Client: What are the two sequences?

Consultant: The target is a large ribosomal subunit protein bL12 C-terminal domain-containing protein, possibly just one domain of it: MEAQYFELICDEPPYSVVLTAMGARRVDVWQALRRLTGLSLWRSKELTRHLPVTIFDDVARETADAAVAVLQAAGAGAERREGPPRLLGAQREPTA

The starting binder is a nanobody: QVQLQESGGGLVQAGGSLRLSCAASGSIDDLDLEGWYRQAPGKQRELVAVIYDFMTHYADSVKGRFTISRDNAKNTVYLQMDSLRPEDTAVYYCNALEFTPDGKSYWGQGTQVTVSS

The two are predicted to dock like this:
Amino acid sequence: MEAQYFELICDEPPYSVVLTAMGARRVDVWQALRRLTGLSLWRSKELTRHLPVTIFDDVARETADAAVAVLQAAGAGAERREGPPRLLGAQREPTA
Amino acid sequence: QVQLQESGGGLVQAGGSLRLSCAASGSIDDLDLEGWYRQAPGKQRELVAVIYDFMTHYADSVKGRFTISRDNAKNTVYLQMDSLRPEDTAVYYCNALEFTPDGKSYWGQGTQVTVSS
Repeated sequence: MEAQYFELICDEPPYSVVLTAMGARRVDVWQALRRLTGLSLWRSKELTRHLPVTIFDDVARETADAAVAVLQAAGAGAERREGPPRLLGAQREPTA
Repeated sequence: QVQLQESGGGLVQAGGSLRLSCAASGSIDDLDLEGWYRQAPGKQRELVAVIYDFMTHYADSVKGRFTISRDNAKNTVYLQMDSLRPEDTAVYYCNALEFTPDGKSYWGQGTQVTVSS
């Protein structure tokens, strides 16, 4: 077990945010998505055409919980989902 | 680039009230969401309340007792905590988020709230 502990990245497992239902206030949900993702309103509407849909991937637990809260306040159904634990050498590639 | 400073914690009897403050300074124009989290001993830090574009959300355990608000002139977010219970005992952290590709998140140092029976 010691070698596994040393080779693990000490971060929590990555999380994702999944929009599962639109609810009754669809425009509020699209505006929440625009704010959360930086997409245009048109793109945010397109994102919701097929549910469930992943809004964020590979984020910290607290960030995922905040995003779920924003979507829920807009009337949507949303969940945080846990990804597999990260190991050394499996780190997500940085974007330039 | 963003500094958050909590204040207002302390010791209070059950049924009492406290108001927490979180003053933000630095490059605050890009912040998208502010909120309060709490961590009790032996537990994970959990979301308490968030404020976003005049919308609010509360954890079920605090609905009806806690109120989050923002004073834009002071760049300060408040958590009014009424009808406090011993189970509200925790370190409370202010948090601010930028929902950008970099995913920047800023945390305060935490303020202790202790609710005695």

Numbering runs sequentially along each chain, without an antibody scheme. All structures and effects on binding are predictions drawn from modelled interfaces, not measurements.

Client: Where is the site?

Consultant: It is mostly helical, taking in target D28, A32, R35, L36 and much of R61 to A74, with F56 and V59 on strands. The starting nanobody, our first baseline, has no reliable pose.

Client: What does H57->Y do in the binder's CDR2?

Consultant: The ranking is essentially unchanged. Neither the histidine nor the larger tyrosine version docks convincingly, so there are no contacts to compare. The baseline stays.

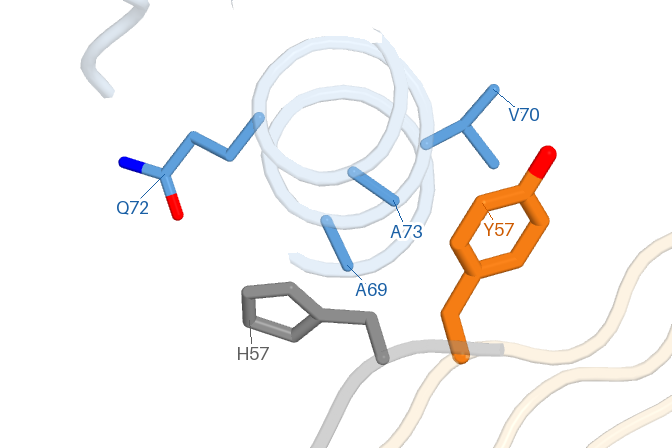
H57->Y near target A69, V70, Q72 and A73, with the old side chain gray, the new one orange and target residues blue. Each close-up shows one of several predicted models, with close polar atoms joined by dashes; the text counts only contacts that most of the models share.

Client: And Y52->R + D53->T, in the same loop?

Consultant: That design ranks lower and is dropped. It makes CDR2 more positive, but without a trustworthy pose the cause is unclear.

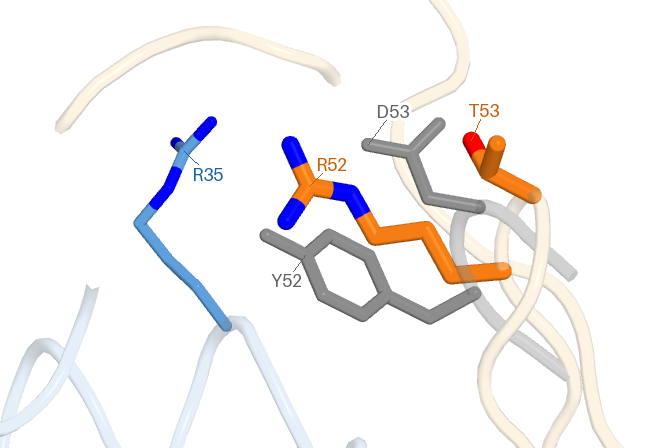
Y52->R + D53->T near target R35, with the old binder laid onto the new pose.

Client: What about D53->W alone?

Consultant: It underperforms in silico. A small acid gives way to a bulky aromatic, and the pose remains too uncertain to say whether charge or size matters.

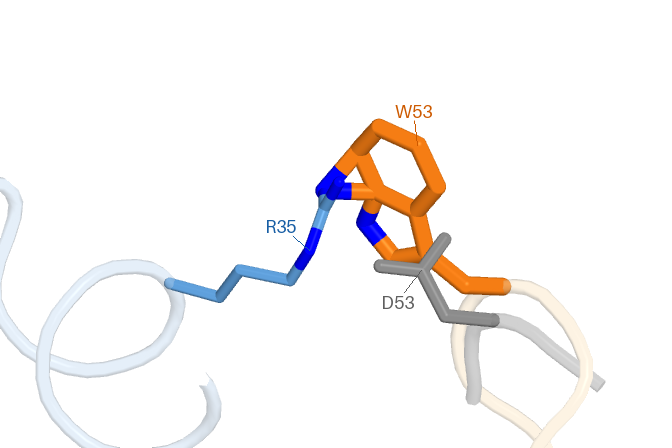
D53->W near target R35.

Client: How does D53->G + F99->L fare, reaching into CDR3?

Consultant: The pair is expected to reduce affinity, again with no dependable pose. Every design replacing binder D53 has slipped, hinting that the aspartate is useful. We keep the start.

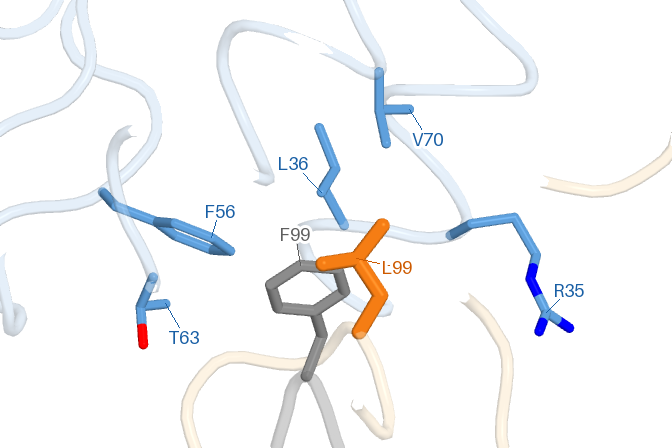
F99->L near target R35, L36, F56, T63 and V70.

Client: What happens with L31->N + Y52->F?

Consultant: This design ranks higher and becomes the baseline. A credible pose appears: N31 in CDR1 hydrogen-bonds to target R35, while F52 rests against target R35, L36 and V70. An amide plausibly suits the arginine's polar tip, and a ring without a hydroxyl suits the greasy surface beside it. Neither edit can take sole credit.

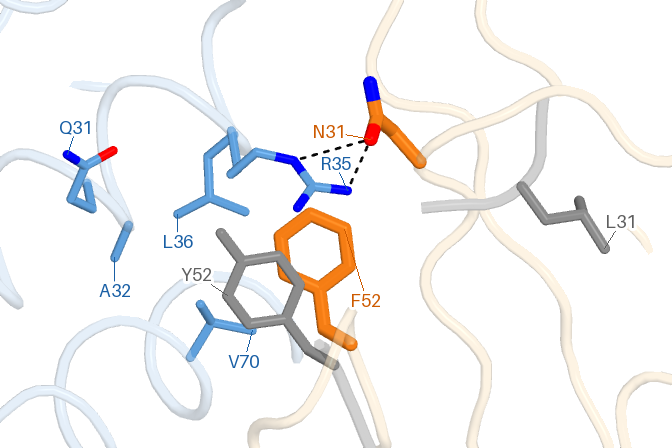
L31->N + Y52->F near target A32, R35, L36 and V70.

Client: How about L33->I + T56->I + H57->Y?

Consultant: The modelled interaction gets stronger, so all three carry forward. In CDR1, L33 touched target A66, whereas I33 meets target L36 and V70, perhaps a better fit for its branched shape. Binder position 56 only grazes target A73 either way. Y57 stays against target A69 but loses the histidine's hydrogen bond to that backbone. Elsewhere, binder D30's backbone gains a hydrogen bond to target R35, and binder M55 reaches target V70.

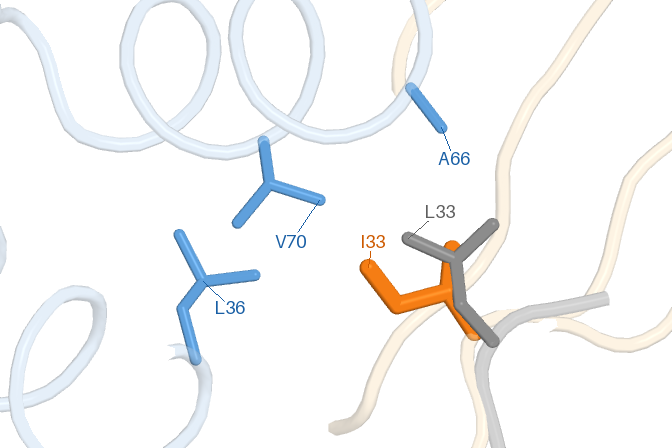
L33->I near target L36, A66 and V70.

Client: What is the effect of M55->R + F99->W?

Consultant: They are predicted to diminish binding sharply. M55 lay against target A32 and V70; R55 instead sits by target R35, where like charges probably repel. W99 keeps the phenylalanine's contacts with target L36, F56 and T63 but loses A67. Binder D30 and N31 also lose their hydrogen bonds to target R35, and added contacts from binder L47 and Y57 evidently do not compensate. The baseline holds.

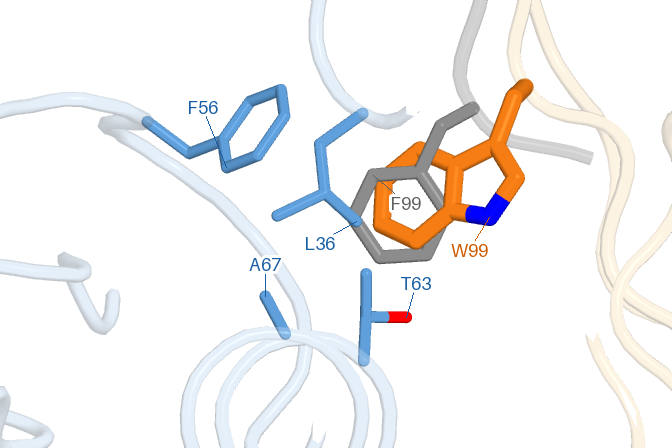
F99->W near target L36, F56, T63 and A67.

Client: And F99->L + P101->Q, both in CDR3?

Consultant: This pair outperforms the baseline in silico and replaces it. The contacts do not explain why: L99 retains only target F56 among the phenylalanine's partners, and neither P101 nor Q101 touches the target steadily. Removing proline might let the loop relax. F99->L fared differently alongside D53->G on the starting sequence, so context may matter.

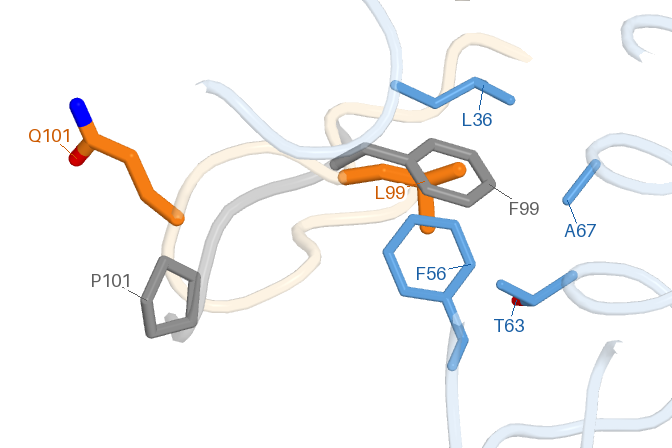
F99->L + P101->Q near target L36, F56, T63 and A67.

Client: What comes of M55->I + T100->A + S105->N?

Consultant: The modelled interaction weakens, so none is kept. M55 spanned target A32, V70, A73 and A74, while the shorter isoleucine reaches only A32 and V70. In CDR3, A100 loses the threonine's faint brush with target R35 to G38, and L99 leaves target F56. N105 adds a hydrogen bond to target T63. Lost packing may outweigh that bond.

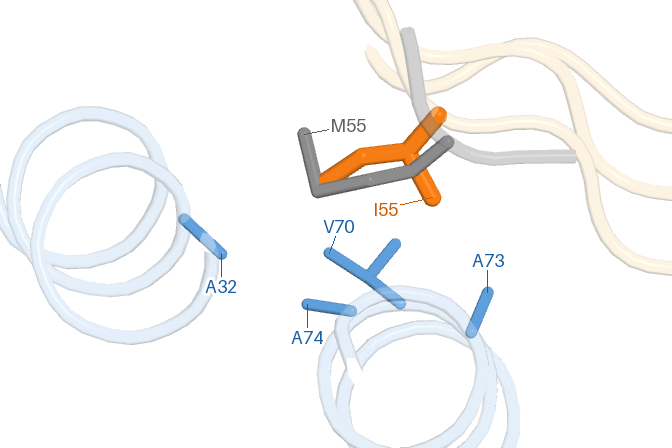
M55->I near target A32, V70, A73 and A74.

Client: How does F52->H + F54->G do in CDR2?

Consultant: It ranks far lower. The more polar H52 keeps target R35 and V70 but lets go of L36, and G54 has no side chain to replace the ring lying on target D28. Binder D30 loses its backbone bond to target R35, although binder V50 gains target A66. Giving up both phenyl rings probably costs too much nonpolar surface.

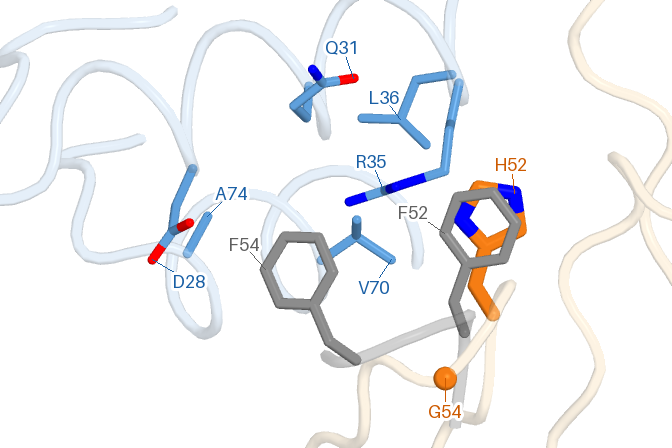
F52->H + F54->G near target D28, R35, L36 and V70.

Client: What about G103->I in CDR3?

Consultant: It is expected to enhance affinity and joins the baseline. The glycine made no lasting contact, whereas I103 nestles against target F56 and T63. Binder L99 gives up target F56, and binder V50 picks up target A66. This edit stands alone, so the gain is its own, most likely from covering the target's aromatic ring and threonine methyl.

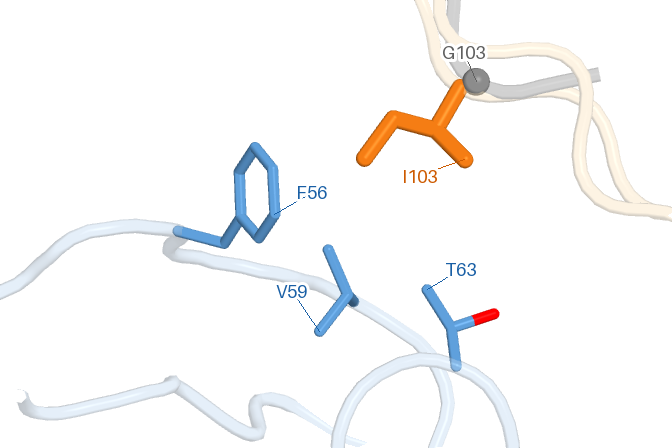
G103->I near target F56, V59 and T63.

Client: And I33->W + F52->W + L97->N?

Consultant: That design underperforms badly in silico. W33 touches target L36 instead of V70, W52 exchanges target L36 for A32, and N97 in CDR3 loses the leucine's contact with target T63. Binder V50 comes off target A69, and binder D53 no longer leans on target R35. The tryptophans may crowd the interface, but the polar N97 could also be responsible. We leave it behind.

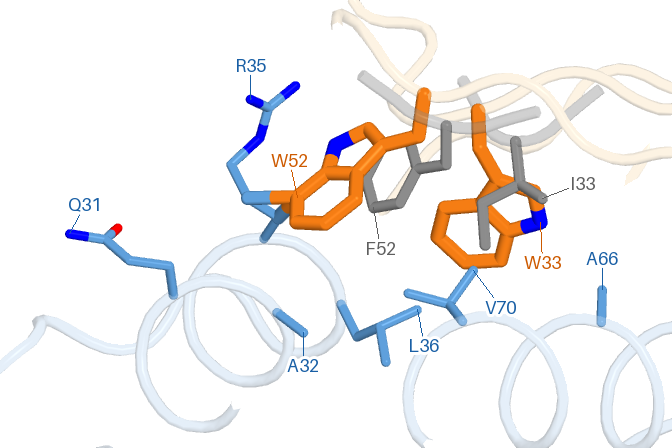
I33->W + F52->W near target A32, R35, L36, A66 and V70.

Client: What does N31->Y + I33->W + V50->I give?

Consultant: A large drop in predicted affinity. Y31 forfeits the hydrogen bond to target R35. W33 spreads beyond target V70 onto L36, A66 and A67, but I50 in CDR2 keeps only A66, losing A69. Binder L47, M55 and I103 lose target D65, A32 and T63, respectively. Extra bulk may be prying neighbours away, so a residue touching more need not help.

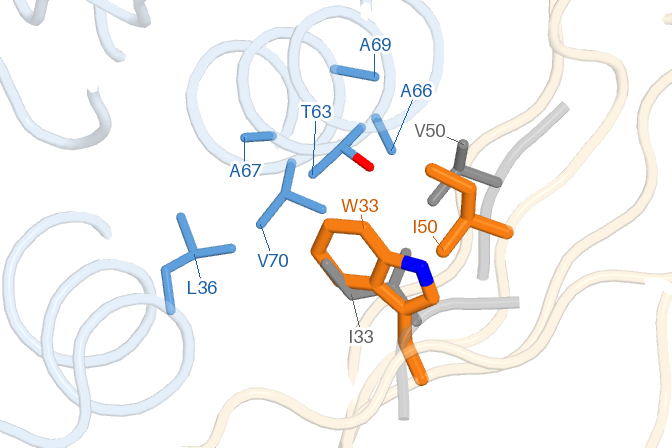
I33->W + V50->I near target L36, A66, A67, A69 and V70.

Client: How about N31->S + V50->R + Y57->L?

Consultant: The design ranks much lower and no longer has a reliable pose. Previously, N31 bonded to target R35, V50 covered target A66 and A69, and Y57 lay on A69. A long, charged arginine seems ill-suited to those alanines, though the edits cannot be separated. The baseline stands.

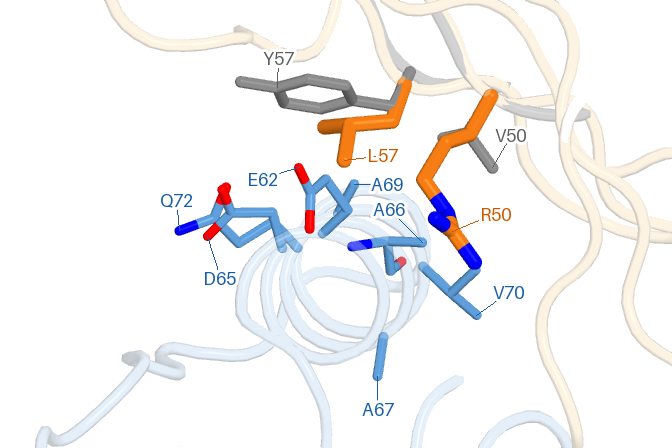
V50->R + Y57->L near target E62, D65, A66 and A69, with the variant laid onto the earlier design's pose.

Client: What do T100->A + S105->N do by themselves?

Consultant: They are predicted to diminish binding. Binder position 100 has no stable contact either way. N105 turns the serine's glancing touch on target T63 into a hydrogen bond, while binder V50 loses target A66. A new hydrogen bond is thus no guarantee, and M55->I need not explain the earlier decline with this pair.

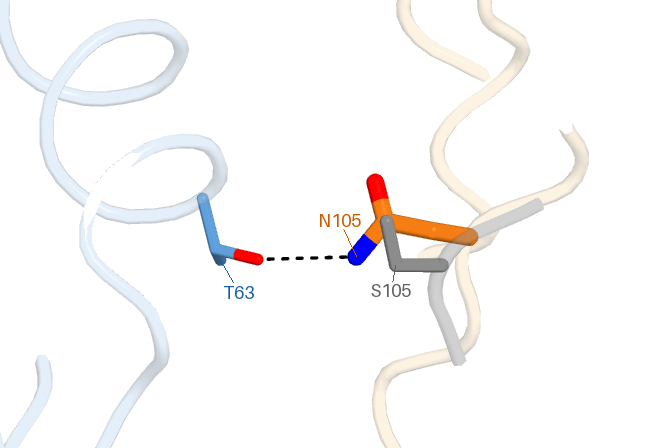
S105->N near target T63.

Client: And D102->R in CDR3?

Consultant: It ranks about level with the baseline, which stays. Neither side chain engages the target consistently, which probably explains why reversing the charge matters so little.

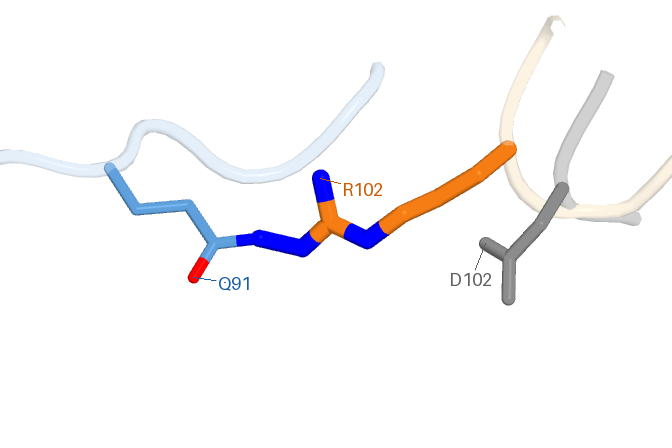
D102->R near target Q91.

Client: What happens with L97->F + L99->N + I103->V?

Consultant: The modelled interaction gets much weaker. F97 keeps the contact with target T63, and N99 stays on target L36 while adding a hydrogen bond to target R35's backbone. The shorter V103, however, loses target F56 and only skims T63. That fits the value of isoleucine there, although the other edits may contribute.

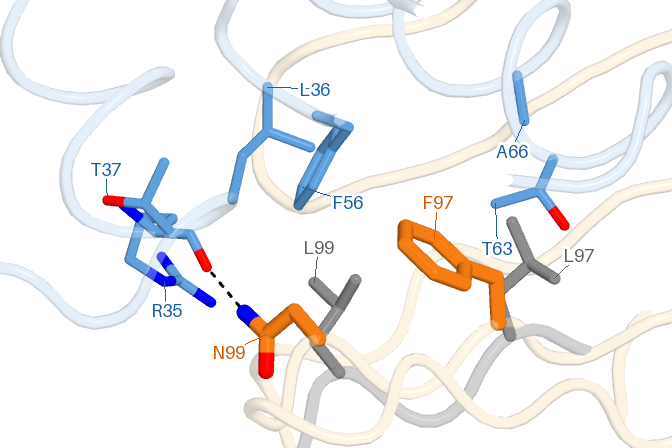
L97->F + L99->N near target R35, L36, F56 and T63.

Client: Which design is best overall?

Consultant: The one carrying L31->N + L33->I + Y52->F + T56->I + H57->Y + F99->L + P101->Q + G103->I. It ranks far above the start and has a confidently predicted interface: QVQLQESGGGLVQAGGSLRLSCAASGSIDDNDIEGWYRQAPGKQRELVAVIFDFMIYYADSVKGRFTISRDNAKNTVYLQMDSLRPEDTAVYYCNALELTQDIKSYWGQGTQVTVSS

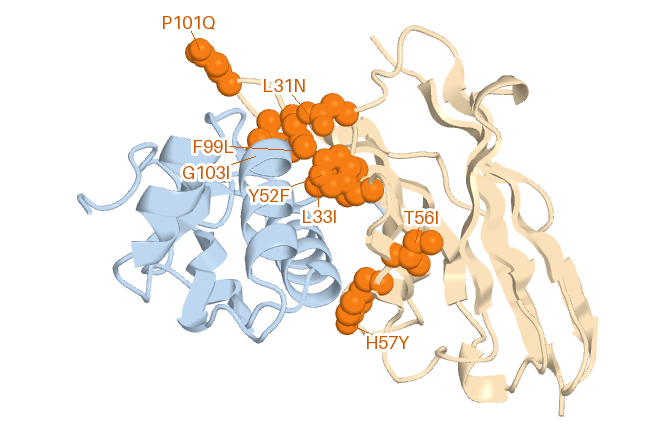
The whole final complex, with the target pale blue, the binder pale orange and side chains that differ from the start as orange spheres.

Client: So what does this target want from a binder?

Consultant: The predictions favor polar partners for target R35: a hydrogen bond from binder N31 and a salt bridge from binder D53. Beside it, they favor moderately sized hydrophobic side chains, with binder I33, F52, M55 and L99 covering the patch around target L36 and V70, and binder V50 and Y57 lying on the helix at target A69. In CDR3, binder L97 meets target T63, and I103 covers target F56 and T63, the only gain traced to a single edit.

The framework contributes too, though no edit probes it. Binder R45 forms a salt bridge with target E62, which binder Y37 and W107 also contact, while binder Q44 and L47 touch target R61 and D65.

The predictions argue against arginine at binder 50 or 55, tryptophan at 33, 52 or 99, stripping the phenyl rings from 52 and 54, shortening I103, and trading packing for a hydrogen bond. Those warnings come from combined edits, so they are less certain for any one position.